User: The target is the RsbT co-antagonist protein RsbRD N-terminal domain-containing protein from a Deltaproteobacteria bacterium.

Target sequence: MEDLVINELTAIKTMVIRWKEAYLRDAPLDGGGEFLVEEFREEVTSYVVPYVRRLFENKYLNEAEVSDFLGSCYLQVEELQNALEELEHSWLRIVDKG

Starting antibody Fv, with heavy (HC) and light (LC) chains each numbered sequentially: VH: QVQLVQSGAEVKKPGSSVKVSCKASGGRSITYAISWVRQAPGQGLEWMGGIFLMGGLPNYAQKFQGRVTITADESTSTAYMELSSLRSEDTAVYYCARKPRRSKDNPEGRGRGLVIWGQGTTVTVSS VL: QSALTQPASVSASPGQSITISCTGTSSDVEYLNYISWYQQHPGKAPKLLIFDVSKRPSGVSHRFSGSKSGNTASLTISGLQAEDEADYYCSSQADDGIYVFGTGTKVTVL

In silico complex, binder last:
């Protein structure tokens, strides 16, 4: 894998992490976060996957490298889900005490 | 209330380029994509591509691959569409549009429908 | 890129019902699960009428309904009114983020 390609994938991964953080900041505290998780998954599929697929088609990446990179991007979707579930759990404790 | 406001009409010569802007205003979030759709006089709608506004990774329709460049400026909440090597067939109204946010009250977010549209930018390509 | 084929025009008298078809290729069945319909009056941006085959956004008249059978989605306008005279487009976005618009249908109210 060429250094220029490594730099591009690193930049894309950083961008996807920033997307996750912004979705987390946008999330309602009282539920409904699962709809943002699904929206985030859809945007990764719509904007990251086609770019990475083009790198594969132009032979900058092999199949394993594509799978590993996309897996790491979709891991951010799982991390958003986990973070939102933790926030929702904390909110329910506050409401239960009230 | 999110609004999409586009730059003004342009008259261009064949072989040149045009860059149209689409500024999102009235909302707090930039975690969404902007699509670009054009319509030639008397013709149908044609999707050109889109970009996630935050961070700016575009997706292009095959027809425009190589001629279109779609970018975003997060700091101004503005998407740009640049079309190069203009021909008379590129005379059209160019729209930006987006999907609404998924939420508890709107779990499908109008599905994959484009709900919010800019006012359109007329580009005329003539010698 | 695949096209969604619509009739070029449809006309009917006020109070009648019309149906506009939107036909994909045989390989585009997944596109038809996410069909949207748009209404466009002259000089205006398109307006979303139907999403996800059959669902209406709030504020859209119950006279507009959508359905799907096999490789064809349909928009039905019942109780046709003068303001329904417009161009109508189907559209879909595939899982790869690609949007496809139908060829468009001009509705004329006689």

Reply: Every structure and binding outcome here comes from prediction, with nothing measured.

User: The first trial pairs HC N59D with LC D96Y. HC Asn59 hydrogen-bonds to the target's Ser46 backbone and rests against its Tyr47 and Pro50, while LC Asp96 grazes that region. Which direction does binding move?

Reply: Sharply downward in the prediction, with no reliable pose. Aspartate cannot donate asparagine's hydrogen bond, and tyrosine adds bulk, so either could be responsible.

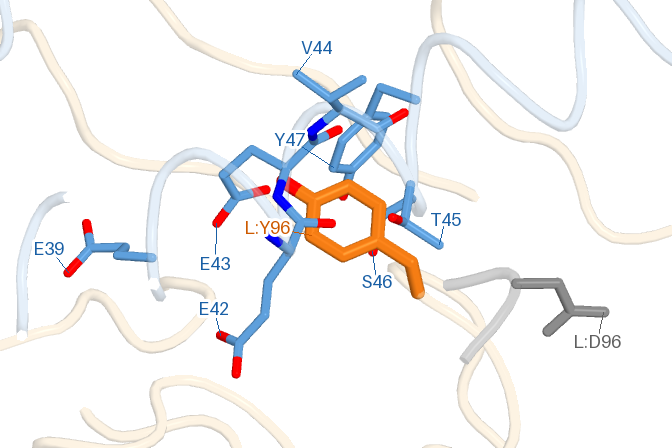
LC D96Y overlaid on the earlier pose near target Thr45 and Ser46, with the old side chain gray, the new orange and the target blue. Each close-up shows one of several predicted models, with close polar atoms joined by dashes; a bond that most other predictions lack is treated as absent in the text.

User: In CDR-H1, HC Thr31 touches target Ala22 and Tyr23 and hydrogen-bonds to Asp26. In CDR-H3, HC Arg102 contacts target Phe35, Glu38 and Glu39 and forms a salt bridge with Glu42. What's the binding outcome of HC T31N with HC R102P?

Reply: A predicted improvement, making this the best design so far. HC Asn31 keeps target Ala22 and Asp26. HC Pro102 gives up the salt bridge but sits against target Phe35, Leu36 and Glu39, and HC Arg110 reaches Phe35 too. Proline may stiffen the loop and suit this hydrophobic patch, though neither mutation is tested alone.

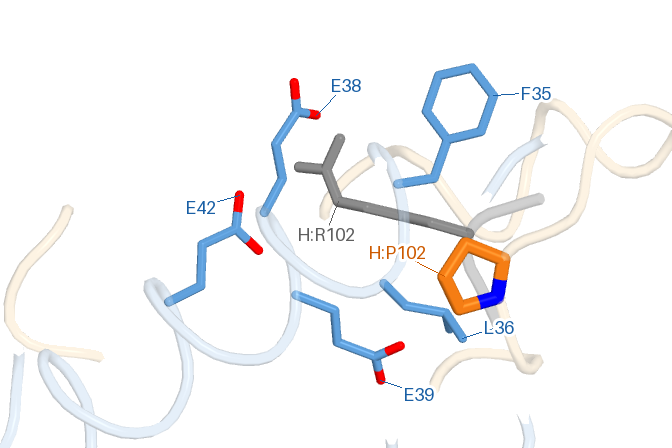
HC R102P beside target Phe35, Leu36, Glu39 and Glu42.

User: From that design, what's the likely effect of HC S29T with HC G55F? HC Ser29 hydrogen-bonds to target Asp26, and HC Gly55 skims target Met15 and Arg18.

Reply: Likely a large loss in binding, with no dependable pose. Threonine retains a hydroxyl, whereas phenylalanine may crowd a CDR-H2 turn that needs glycine's flexibility.

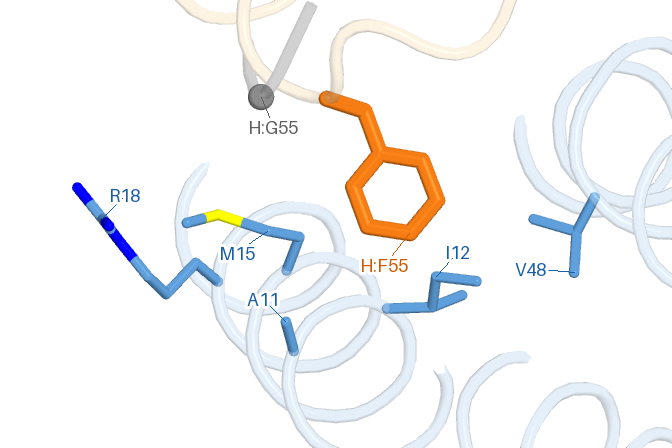
HC G55F near target Met15 and Arg18.

User: In CDR-H2, HC Phe52 lies against target Trp19, Glu43 and Tyr47, and HC Leu57 against target Met15, Tyr47 and Val48. How do HC F52L and HC L57I alter recognition?

Reply: Predicted recognition worsens. HC Leu52 keeps the same partners, but HC Ile57 shifts to target Ile12 and Tyr51. HC Asn31 leaves target Ala22 and Asp26 for Trp19 and Glu43, suggesting that the reshaped side chains seat the loops differently.

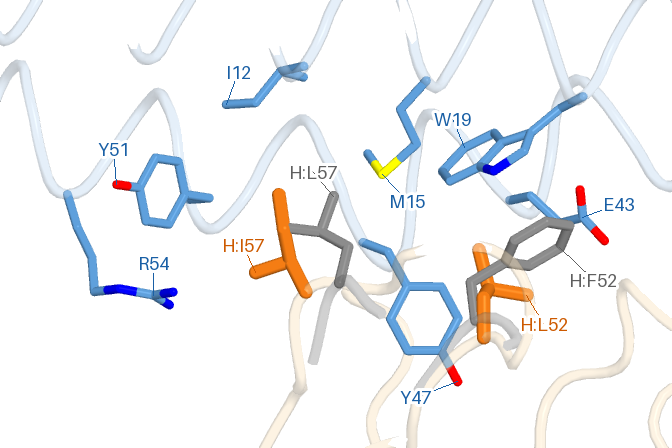
HC L57I and HC F52L among target Ile12, Met15, Trp19 and Tyr47.

User: Is the interaction likely to be reinforced by HC N31S with HC F52P? The old residues contact target Ala22 and Asp26, and target Trp19, Glu43 and Tyr47, respectively.

Reply: No, likely badly undermined. HC Ser31 bonds to target Tyr23 instead, and HC Pro52 misses target Glu43. HC Met54 loses its backbone hydrogen bond to target Trp19, perhaps because proline distorts CDR-H2. The links from HC Ser29 to target Asp26 and HC Arg101 to target Glu39 also go.

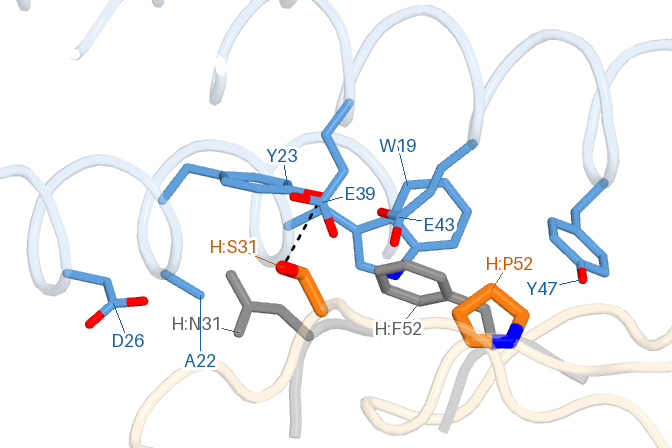
HC N31S and HC F52P near target Trp19, Tyr23, Asp26 and Tyr47.

User: Does HC F52L with HC R110S compromise recognition? HC Phe52 meets target Trp19, Glu43 and Tyr47, and HC Arg110 leans on target Phe35.

Reply: Yes, predicted recognition is compromised. HC Leu52 holds its partners, but the short HC Ser110 scarcely reaches target Phe35. HC Ser29 and HC Asn31 both let go of target Asp26, so the cost may extend to CDR-H1.

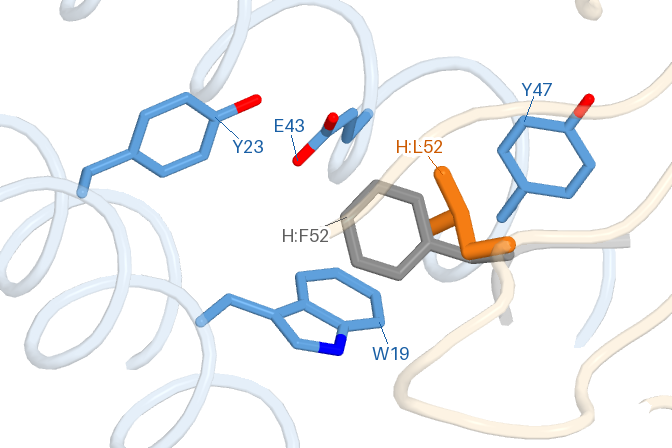
HC F52L near target Trp19, Glu43 and Tyr47.

User: Which direction does binding move when HC F52L, at that same site, accompanies HC P58D? HC Pro58 only brushes target Tyr47.

Reply: Steeply downward, as modelled. HC Asp58 makes only glancing contact with target Tyr47 and Arg54, and removing proline may loosen the loop. HC Asn31 moves from target Ala22 and Asp26 to Trp19, as in every HC Leu52 variant, hinting that leucine fills this site differently.

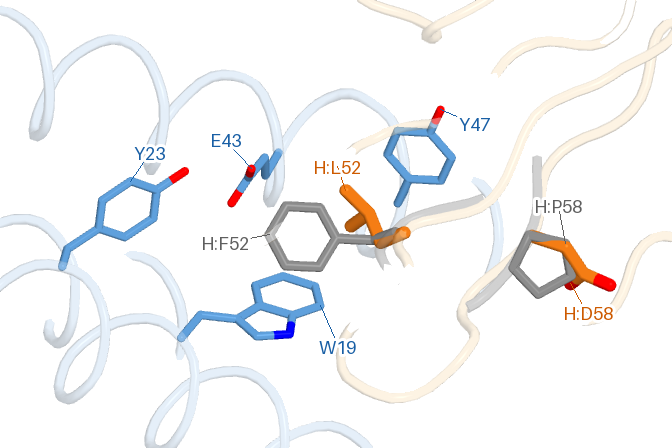
HC F52L beside target Trp19, Tyr23 and Tyr47.

User: HC Ile51 hardly touches target Tyr47, while HC Arg101 forms salt bridges with target Asp26 and Glu39 and contacts Leu36. What's the binding outcome of HC I51P with HC R101I?

Reply: A large predicted reduction, without a trustworthy pose. Isoleucine cannot pair with those acids, and proline may disrupt the strand entering CDR-H2.

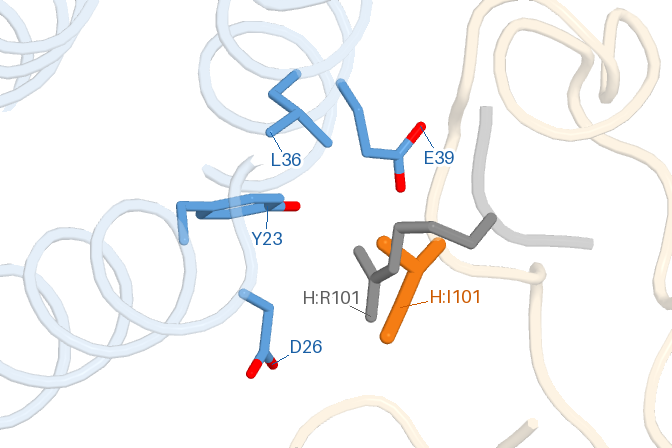
HC R101I near target Asp26, Leu36 and Glu39.

User: What's the likely effect of HC S29H with HC P58Y? The serine bonds to target Asp26, and the proline grazes target Tyr47.

Reply: Likely a heavy loss in binding, and no convincing pose emerges. Histidine may not fit where a small hydroxyl does, and tyrosine removes proline's backbone restraint.

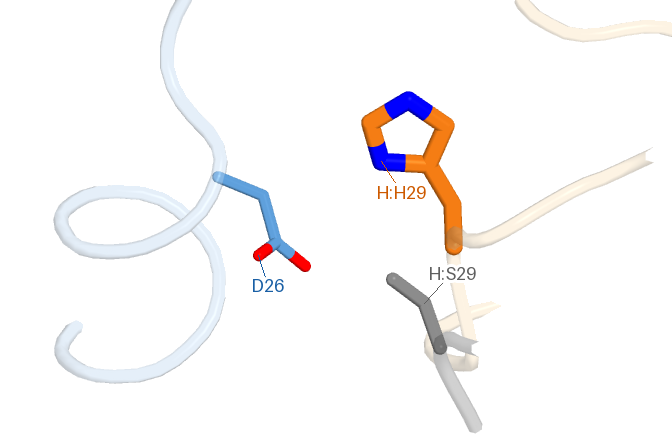
HC S29H near target Asp26.

User: How do HC I51T and HC R112S alter recognition? HC Ile51 skims target Tyr47, and HC Arg112 has a salt bridge to target Glu42.

Reply: Predicted recognition worsens greatly. HC Thr51 remains peripheral, HC Ser112 has no lasting target contact, and CDR-H1 loses both bonds to target Asp26. The missing charge pair may hurt, as may a polar residue at a normally buried position.

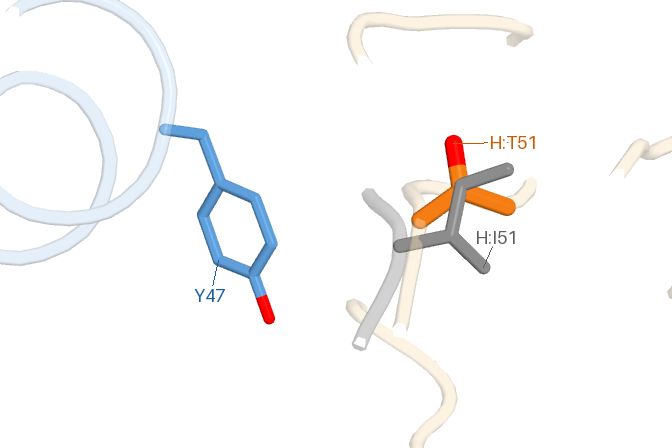
HC I51T near target Tyr47.

User: Is the interaction likely to be reinforced by HC N31L with HC I51L? The asparagine contacts target Ala22 and Asp26, while the isoleucine just reaches target Tyr47.

Reply: No, likely severely undermined, leaving no reliable pose. HC Leu31 would put a nonpolar side chain beside an acid, and the altered branching of HC Leu51 may disturb the antibody's own packing.

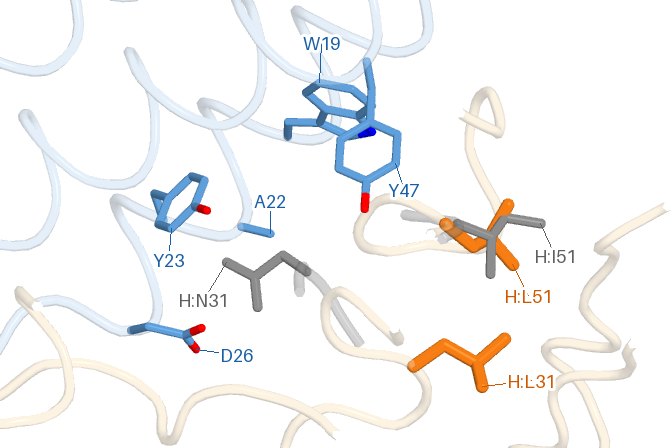
HC N31L and HC I51L overlaid on the earlier pose near target Ala22, Asp26 and Tyr47.

User: At those same positions, with the same starting contacts, does HC N31R with HC I51V compromise recognition?

Reply: Yes, severely in the prediction. HC Arg31 contacts target Ala22 and Tyr23 and forms salt bridges with Asp26 and Glu39, but HC Arg101 loses target Glu39 and Leu36. The arginines may compete, so new salt bridges need not be a net gain. HC Val51 still grazes target Tyr47 and could also contribute.

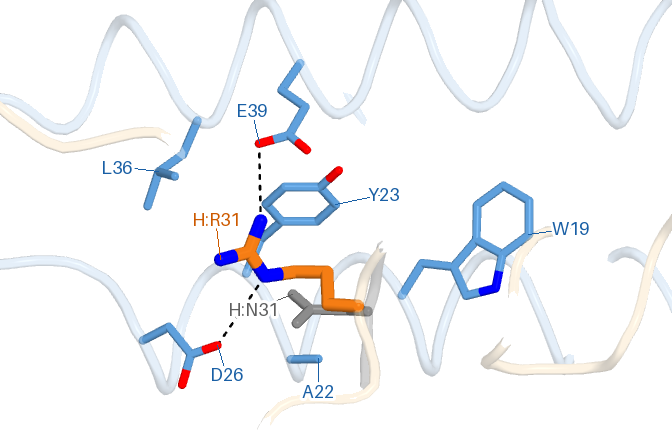
HC N31R near target Tyr23, Asp26 and Glu39.

User: HC Ile51 and LC Asp95 make faint contact with target Tyr47 and Thr45, respectively. Which direction does binding move with HC I51F and LC D95E?

Reply: Far downward in the prediction, with no dependable pose. Such slight contacts don't explain it, though phenylalanine may overfill the space beneath CDR-H2.

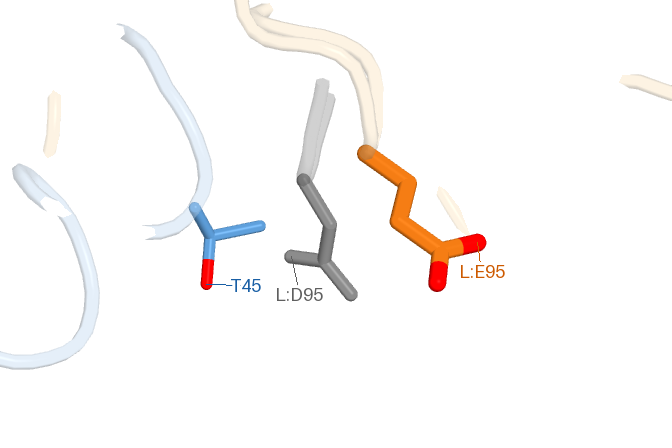
LC D95E overlaid on the earlier pose near target Thr45.

User: What's the binding outcome of HC I51L with HC P58I? Both old residues only skirt target Tyr47.

Reply: A large predicted reduction, and the pose is uncertain. These positions flank the CDR-H2 tip, so they may matter by supporting its shape.

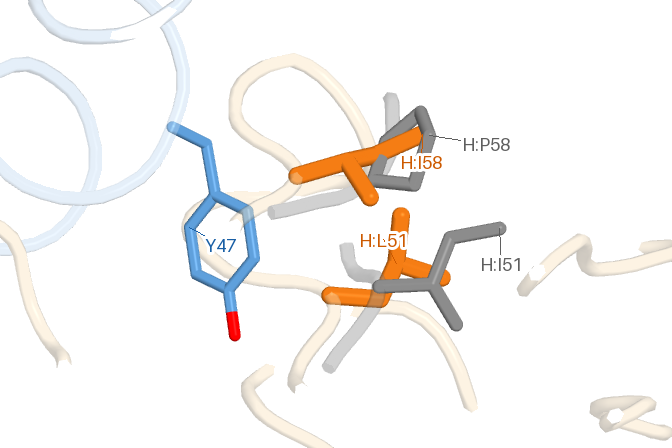
HC I51L and HC P58I overlaid on the earlier pose near target Tyr47.

User: What's the likely effect of HC R101K with HC R110E? HC Arg101 engages target Asp26, Leu36 and Glu39, and HC Arg110 touches target Phe35.

Reply: Likely a major loss in binding. HC Lys101 only brushes target Asp26, and HC Glu110 makes no stable contact. A new salt bridge from HC Lys104 to target Asp30 does not compensate. Lysine lacks arginine's broad hydrogen-bonding head, and this acidic surface probably repels glutamate.

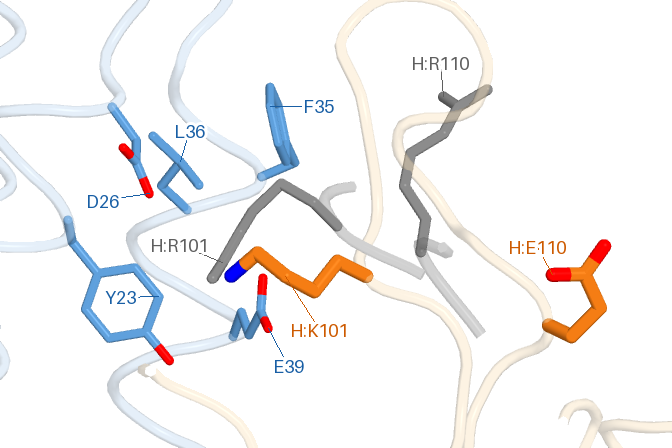
HC R101K and HC R110E near target Asp26, Phe35 and Glu39.

User: How do HC I51V and LC G97K alter recognition? The isoleucine grazes target Tyr47, and the CDR-L3 glycine grazes target Ser46.

Reply: Predicted recognition worsens sharply, with no convincing pose. The contacts offer little explanation, but every HC Ile51 replacement accompanies a large loss, and lysine may also strain a glycine turn.

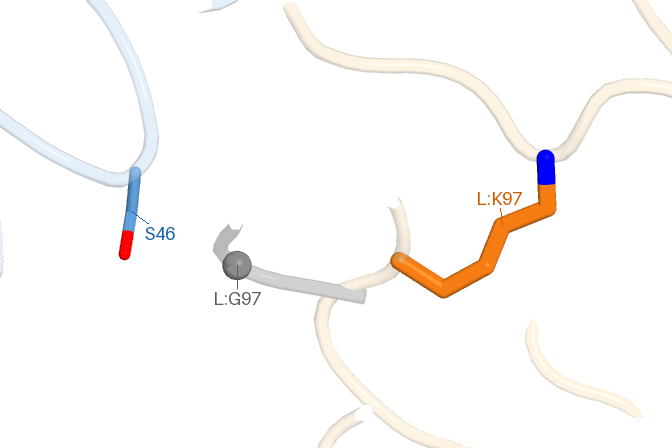
LC G97K overlaid on the earlier pose near target Ser46.

User: Is the interaction likely to be reinforced by HC F52M with LC Q93K? HC Phe52 contacts target Trp19, Glu43 and Tyr47, while LC Gln93 hardly reaches target Ser46.

Reply: Yes, likely reinforced, giving a new best design so far. HC Met52 keeps all three partners, and LC Lys93 adds a salt bridge to target Glu42 and a hydrogen bond to Ser46. HC Asn31 trades its bond to target Asp26 for a backbone bond to Tyr23. Flexible methionine may fit between the aromatic rings while lysine complements the acidic helix, but their contributions cannot be separated.

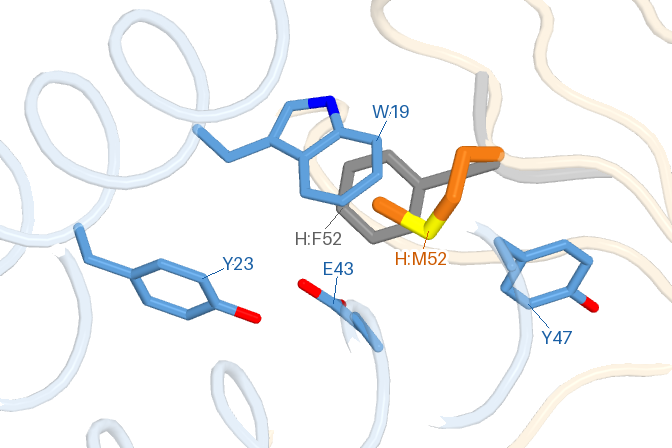
HC F52M among target Trp19, Tyr23, Glu43 and Tyr47.

User: Which design is best overall?

Reply: That one, carrying HC T31N, HC R102P, HC F52M and LC Q93K. It has a confidently modelled interface and is predicted to bind better than the start.

Final sequence: VH: QVQLVQSGAEVKKPGSSVKVSCKASGGRSINYAISWVRQAPGQGLEWMGGIMLMGGLPNYAQKFQGRVTITADESTSTAYMELSSLRSEDTAVYYCARKPRPSKDNPEGRGRGLVIWGQGTTVTVSS VL: QSALTQPASVSASPGQSITISCTGTSSDVEYLNYISWYQQHPGKAPKLLIFDVSKRPSGVSHRFSGSKSGNTASLTISGLQAEDEADYYCSSKADDGIYVFGTGTKVTVL

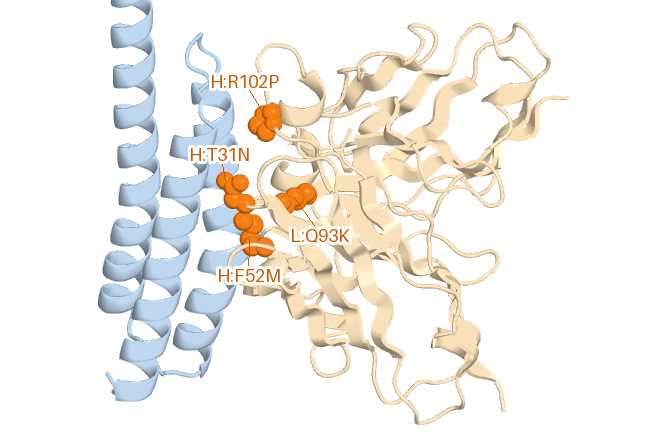
The final complex, with the target pale blue, the binder pale orange and side chains that differ from the start as orange spheres.

User: What does this target want from a binder?

Reply: The predictions favor hydrophobic side chains over the target's Met15, Trp19 and Tyr47, supplied by HC Met52, HC Met54 and HC Leu57. Its acids suit positive partners: HC Lys99 and HC Arg101 for Glu39, and HC Arg112 and LC Lys93 for Glu42. HC Pro102 and HC Arg110 cover target Phe35. Small polar residues suit the edges, with HC Ser29 at target Asp26, HC Asn31 at target Tyr23 and HC Asn59 at target Ser46. HC Glu74 pairs with target Arg18.

Because mutations come in pairs, individual blame is tentative. Still, the predictions favor keeping HC Ile51, HC Pro58 and the loop glycines despite their slight contacts. They argue against leucine or proline at HC 52, bulky residues at HC 29 or 31, and replacing the arginines at HC 101, 110 and 112.